# Nanobody design against a DUF4252 domain-containing protein

Target, a DUF4252 domain-containing protein from the Chryseobacterium group: MKKLISTLFLMSCSFVFAQEIFPPIVPPKITYRNLNSKKEALVEKKIFPMGDFKDLNFQKIILKNLSDNSSVAVFAIMTQFETFDNISKRTITFEKDELAKLIQSLQTMEQNSSTNPEQSTKFKYTTKDGIEIGSVYNSSQKLWENYINMSSVISMSIITFNTKELKELVQLLKKAEKSL

Starting nanobody: QVQLVESGGGLVQAGGSLRLSCAASGRTDSLNIMGWFRQAPGKEREIVGAILTRVGFTYYADSVRGRVTISRDYAQNTVYLQMNSLKPEDTAVYYCAAAPSSSMARVPRPSEWDYWGQGTQVTVSS

Modelled complex:
């Protein structure tokens, strides 16, 4: 929703009024990225475990700028991947509204997992950070299988899971959402 | 128990194409990944590519990327390797492999695959 913001910056000349009303500047929403990258600020980061799902480590992260007491809480998925000589970590963050959209999409997939469509069927949801989560039904096998593709950079970083595990994932994510 | 039988190997001219087949039988319901490996004389067995059988995602080794395609016929429990633009260095014994693994964070090593076919010879002449 675009908000029209007005300002009391009146400009007039003897015969010209240059500016009547400007919309007020709405301050940007405090986000994890904005707070985490703030320079010349002491930032406190607290990490709370929120469970695990397969190779995925779920976390709540609270950032606080100790200079002005601004803070943000986000859900995070941390994963490890093996490079040639090292183990590297990747962390993907979700604002509360982003997590809610993910949960809603997974609930739709969960609801459909009890069906047997006549045609092969696929559901796909892509997060803001490019995480793809989906469900696949092959009509020849008559079975739903779910997946999480954590990165397009590593084509083999795909987690698969069944309908029971999808239900468990939804329960974990709902618990995490409630905590935000 | 799972059995894998490869077919479709043979002699082909450089620049040509071959389609390999791997028919799976037995208790195939537990298999989550199938793939193709090759072993040239004097070299270690290396992955060519793989498919996550139920969700359809594929992986290809860099040495063959763009020249091969893996597909599956679910009704016949068969996985195909279509190879195009073949080069003499593609000459090898090609093996089908399968595993019940449900996730992969990296390219699996040959020791991480439970079932193997007997292999089929592919020879690419200049």

The site is mostly strand surface, bordered by loops. In the starting design, the binder's CDR2 covers a patch formed by target Val136, Glu145, Tyr147, Met156, Ile158 and Thr160. CDR3 makes backbone hydrogen bonds along target Ser157 to Thr160 and a salt bridge to target Glu82, while the binder's framework Tyr74 rests against target Asn138 and Gln141. Numbering is sequential along each chain and follows no antibody scheme.

All structures and binding outcomes here are computed predictions, not measurements.

## Trial 1: Val55Tyr

With Val55Tyr, the nanobody is predicted to bind far more weakly than the starting design. This CDR2 valine nestles among target Val136, Glu145, Tyr147 and Thr160, whereas the tyrosine variant cannot be placed reliably on the target. The likely problem is that a large ring does not fit a space suited to a compact nonpolar side chain. Valine stays.

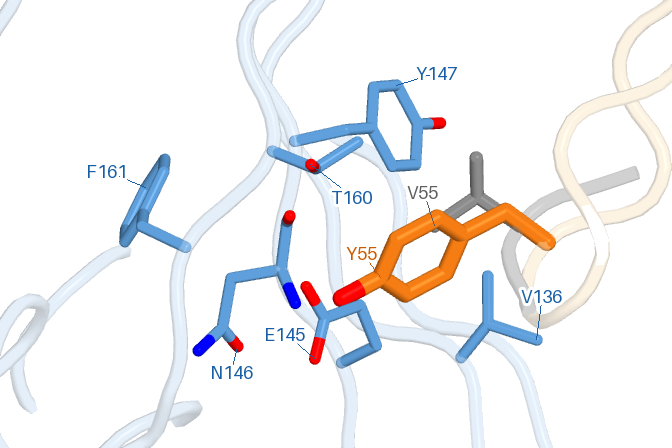
Val55Tyr, laid onto the earlier design's pose, with the old side chain in gray, the new one in orange and target residues including Val136, Glu145, Tyr147 and Thr160 in blue. Only one of the repeated predictions is pictured each time, with dashes for its possible hydrogen bonds; the discussion ignores those that don't recur across predictions.

## Trial 2: Tyr59Phe

Tyr59Phe leaves predicted binding about the same. Either ring at this CDR2 position lies against target Met156, which suggests that the hydroxyl adds little. Elsewhere, target Thr160 loses its hydrogen bonds with binder Ser102 and gains one with binder Asn32. The substitution is not carried forward.

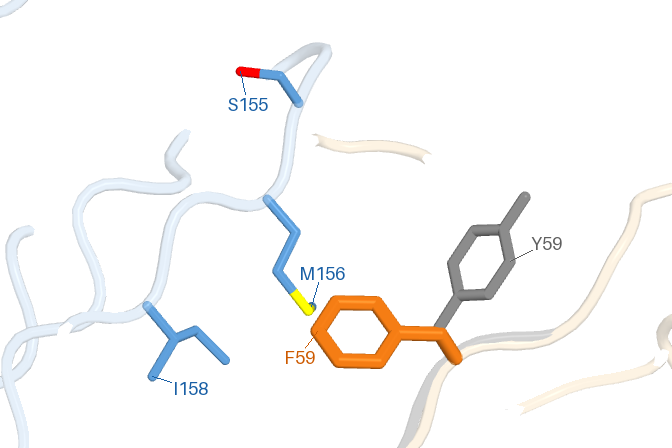
Tyr59Phe beside target Ser155, Met156 and Ile158.

## Trial 3: Arg54Tyr

Predicted binding is weaker with Arg54Tyr. The CDR2 arginine lies against target Glu145, and with tyrosine there is no dependable pose from which to read contacts. A flexible, positive side chain plausibly suits this acidic neighbour better than a neutral ring does. The working design keeps arginine.

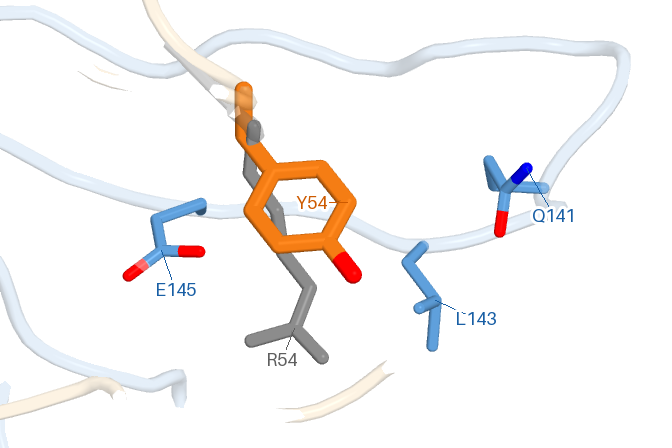
Arg54Tyr with target Gln141, Leu143 and Glu145.

## Trial 4: Phe57Leu

The Phe57Leu variant is predicted to bind worse. Leucine at this CDR2 position still touches target Tyr147 and Ile158, and binder Val107 even gains a contact with target Met156. Keeping the same partners need not mean keeping the same fit: the broad aromatic face probably covers them more fully than leucine can. Phenylalanine is retained.

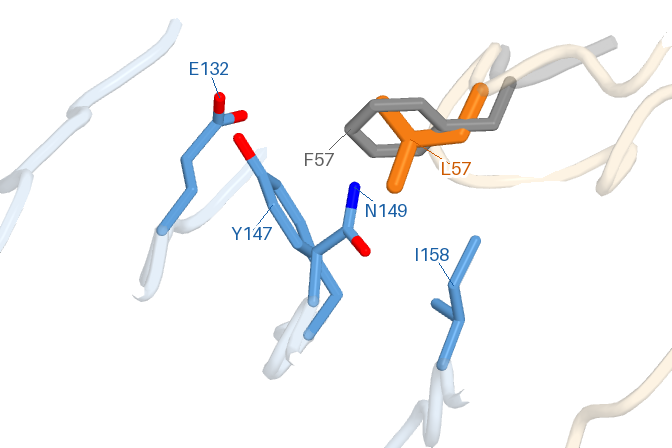
Phe57Leu with target Glu132, Tyr147, Asn149 and Ile158.

## Trial 5: Pro108Ile

With Pro108Ile, the nanobody is predicted to bind more tightly. The CDR3 proline has no consistent target contact, but isoleucine reaches target Glu82 and Thr83. Binder Leu52 also comes against target Thr160, and binder Ser102 gains a hydrogen bond to target Lys54 while rearranging its bonding to Thr160.

The benefit may come from the added packing, from releasing proline's constraint on the loop backbone, or from both. This variant becomes the working design.

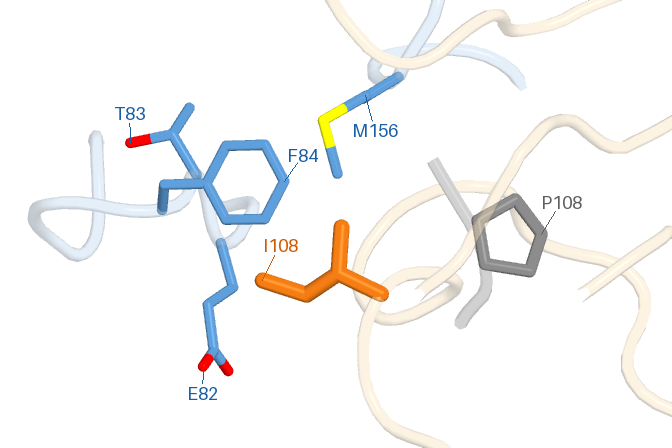
Pro108Ile with target Glu82, Thr83, Phe84 and Met156.

## Trial 6: Leu52Tyr

Leu52Tyr makes predicted binding weaker than that of the new working design. The CDR2 leucine touches target Ile158 and Thr160, while tyrosine keeps only Ile158. The binder shifts on the target, and its Ser102 loses the hydrogen bonds to target Lys54 and Thr160. The larger ring seems to be accommodated only at a cost to CDR3, and it is not kept.

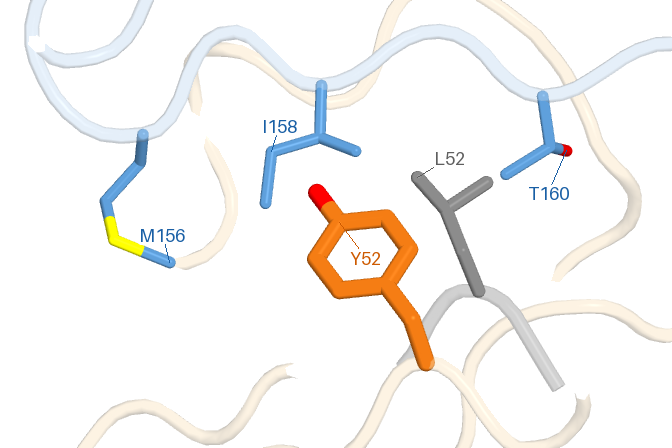
Leu52Tyr beside target Met156, Ile158 and Thr160.

## Trial 7: Ser102Ile

The design carrying Ser102Ile is predicted to bind more weakly. This CDR3 serine hydrogen-bonds to target Lys54 and Thr160, but isoleucine holds no lasting contact. Its binder neighbours suffer too: Ser103 loses its hydrogen bond to target Asp55, and Met104 its backbone bond to target Ile158, despite some new packing elsewhere. A bulky side chain without a hydroxyl probably keeps the loop from lying close along the target strand. Serine stays.

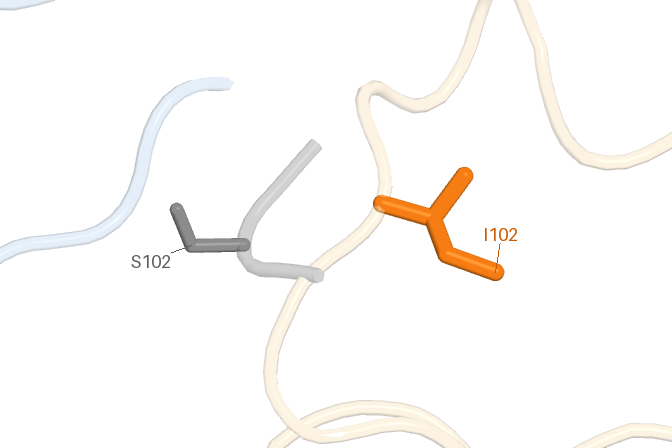
Ser102Ile, with the old binder laid onto the new pose and no target residue close enough to draw.

## Trial 8: Thr53Ile

Predicted binding is stronger with Thr53Ile. Neither side chain at this CDR2 position makes a persistent contact with the target, so the contacts do not explain the gain. An indirect effect on loop shape is possible, since binder residues 52 and 54 both touch the target. Thr53Ile joins Pro108Ile in the working design.

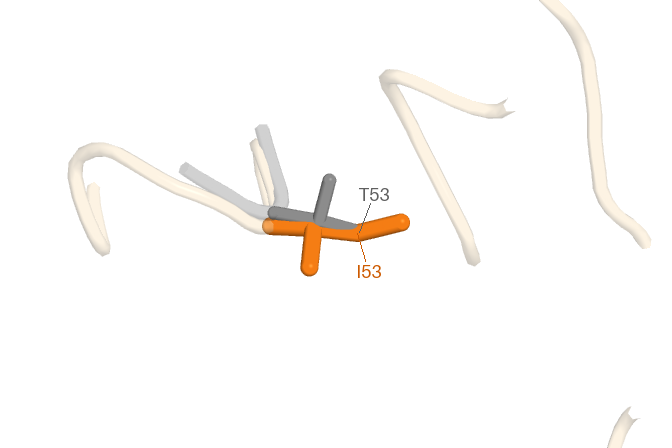
Thr53Ile, with no target residue near enough to show.

## Trial 9: Trp113Tyr

The Trp113Tyr variant is predicted to bind about as well as the working design. Neither aromatic residue at this CDR3 position engages the target consistently. Binder Val107 picks up a contact with target Met156, with no evident benefit. Tryptophan remains.

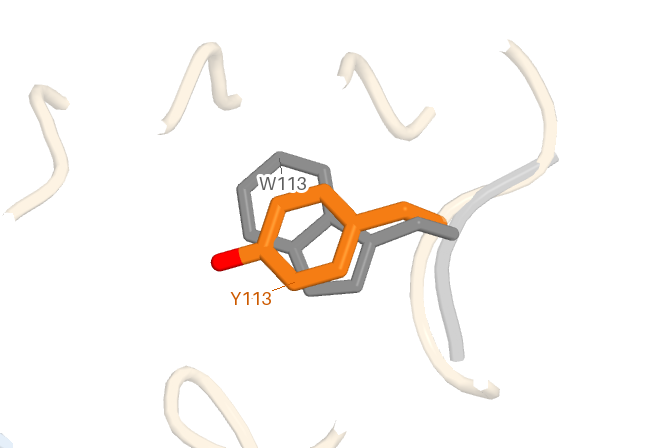
Trp113Tyr, with no target residue within drawing distance.

## Trial 10: Glu112Ala

Predicted binding is essentially unchanged by Glu112Ala. This CDR3 position has no regular target partner before or after, which is probably why removing its negative charge matters so little. The working design keeps glutamate.

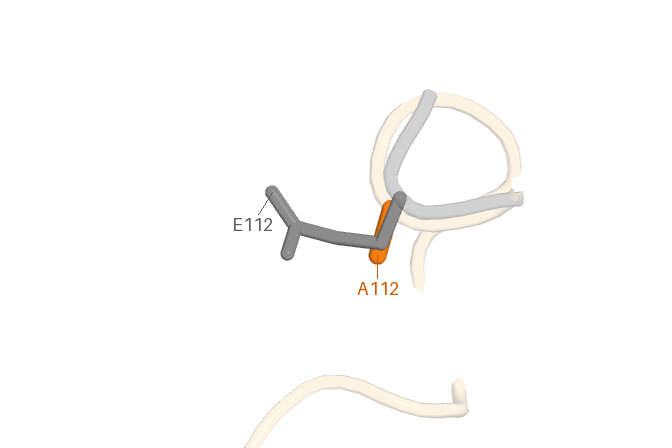
Glu112Ala, with no target residue close enough to appear.

## Trial 11: Ser101Asp

With Ser101Asp, the design is predicted to bind worse. Neither residue at this CDR3 position stays in contact with the target, but binder Arg106 stops resting against target Glu82. The added charge might disturb the loop or be unwelcome near an acidic part of the site, though the contacts leave the cause open. The substitution is dropped.

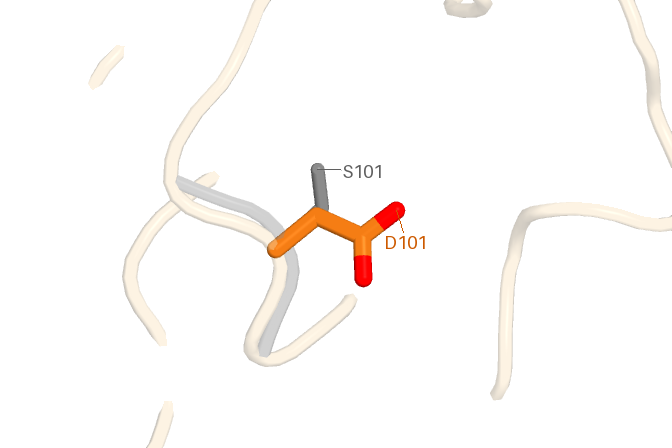
Ser101Asp, with no target residue near enough to draw.

## Trial 12: Val55Asn

Predicted binding is far weaker with Val55Asn. Valine's contacts with target Val136, Glu145, Tyr147 and Thr160 give way to a complex with no reliable arrangement. Asparagine is close to valine in size, so bulk alone is unlikely to explain both this result and Val55Tyr. The position appears to need a side chain that is nonpolar as well as compact, since burying an amide without hydrogen-bond partners is costly. Valine is kept.

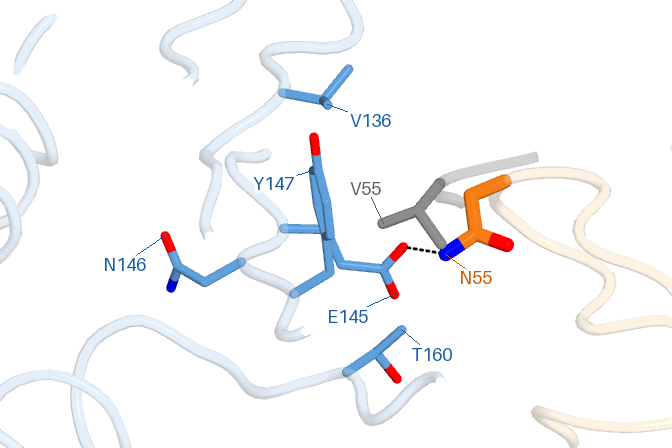
Val55Asn with target Val136, Glu145, Asn146, Tyr147 and Thr160.

## Trial 13: Ser103Lys

The Ser103Lys variant is predicted to bind more weakly. The CDR3 serine hydrogen-bonds to target Asp55, and lysine turns that into a salt bridge. However, binder Ser102 loses its bond to target Lys54, binder Met104 leaves target Met156, and binder Ala105 loses its backbone bond to target Glu82. Fitting the long side chain apparently costs more than is regained from the charge pair and a new contact between binder Phe57 and target Asn149. Serine is retained.

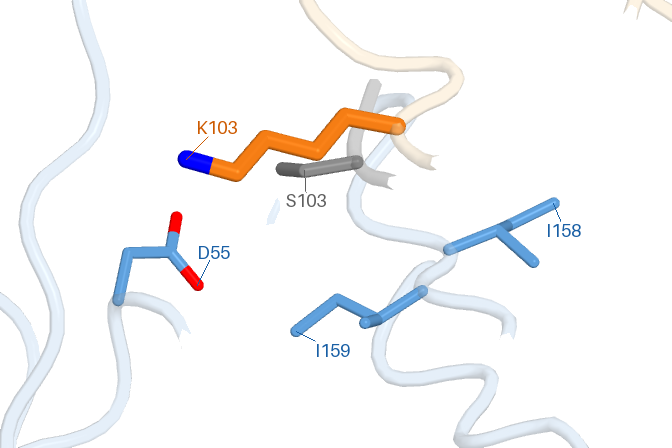
Ser103Lys beside target Asp55, Ile158 and Ile159.

## Trial 14: Ser103Glu

With Ser103Glu, the nanobody is predicted to bind far worse. In place of serine's hydrogen bond to target Asp55, glutamate touches target Lys54, Asp55 and Ile159 and bonds to the Asp55 backbone, but it brings two negative charges close together. Binder Arg106 loses its salt bridge to that aspartate, and binder Ala105 loses its contacts with target Phe81 and Glu82.

Both long side chains tried here disturb the loop's contacts, and charge repulsion probably explains glutamate's larger penalty. The working design is unchanged.

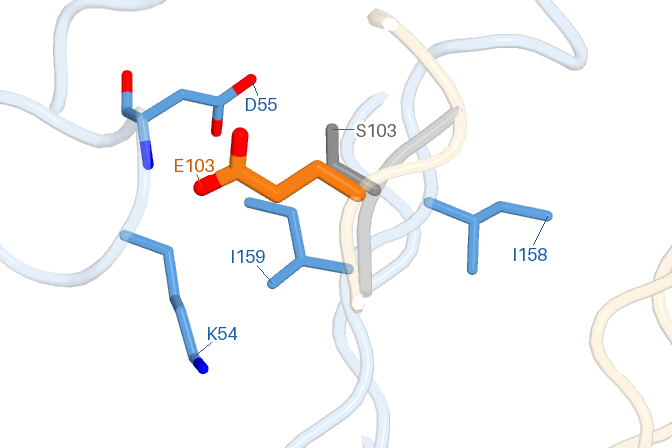
Ser103Glu with target Lys54, Asp55, Ile158 and Ile159.

## Trial 15: Leu52Thr

Leu52Thr makes little difference to predicted binding. Threonine keeps leucine's contacts with target Ile158 and Thr160. Binder Met104 gains packing against target Ile158, while binder Val55 loses touch with target Val136. Taken with Leu52Tyr, this suggests that the position tolerates a smaller, more polar side chain more readily than a large ring. Leucine stays.

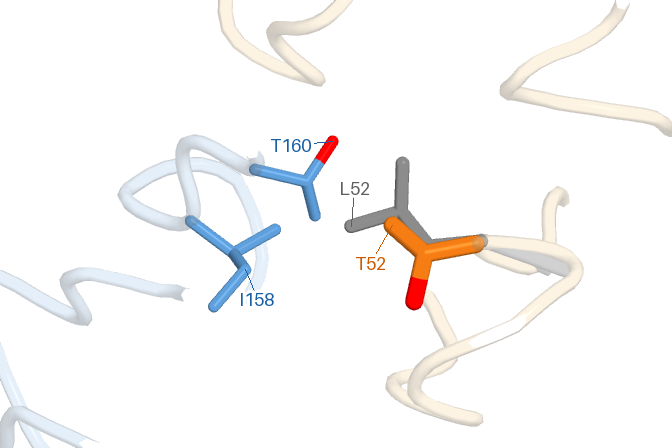
Leu52Thr beside target Ile158 and Thr160.

## Final design: Thr53Ile + Pro108Ile

The best design overall carries Thr53Ile + Pro108Ile: QVQLVESGGGLVQAGGSLRLSCAASGRTDSLNIMGWFRQAPGKEREIVGAILIRVGFTYYADSVRGRVTISRDYAQNTVYLQMNSLKPEDTAVYYCAAAPSSSMARVIRPSEWDYWGQGTQVTVSS

It is predicted to bind far more tightly than the starting nanobody, with moderate confidence in the modelled interface.

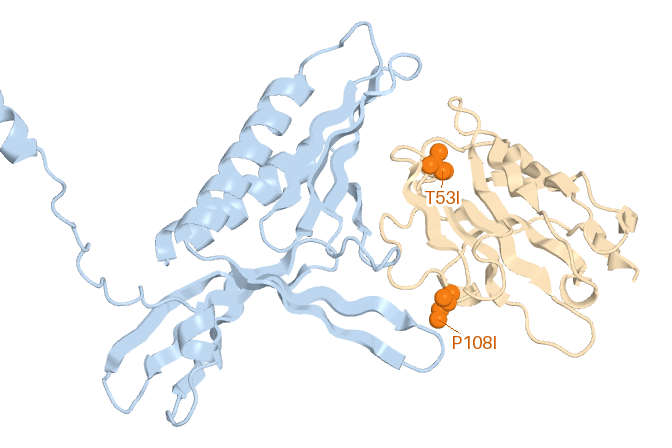
The whole final complex, with the target in pale blue, the binder in pale orange and the Thr53Ile + Pro108Ile side chains as orange spheres.

## What this target wants from a binder

In CDR2, the predictions favor a close, largely nonpolar fit. Binder position 55 is especially sensitive and prefers compact valine against target Val136, Glu145, Tyr147 and Thr160. Around it, the favored binder residues are aromatic Phe57 over target Tyr147 and Ile158, positive Arg54 beside target Glu145, and a modestly sized leucine or threonine at 52. Either tyrosine or phenylalanine serves at binder position 59 against target Met156.

In CDR3, they favor preserving the backbone hydrogen bonds from binder Ser102, Met104 and Ala105 to target Thr160, Ile158, Met156 and Glu82. Small, polar serines at binder positions 102 and 103 suit this close approach and reach target Lys54 and Asp55. Binder Arg106 and Arg109 pair with target Asp55 and Glu82 in the final model, though neither arginine is tested by substitution. Isoleucine improves predicted binding at binder position 108, where it meets target Glu82 and Thr83, and at 53, for reasons the contacts do not reveal. The substitutions tried at binder positions 112 and 113 matter little.

The predictions argue against large rings at binder positions 52 and 55, a polar amide at 55, tyrosine at 54 and leucine at 57. They also disfavor negative charge at binder positions 101 and 103, and bulky or long side chains at 102 and 103, where even a new salt bridge does not make up for the loop contacts that are lost.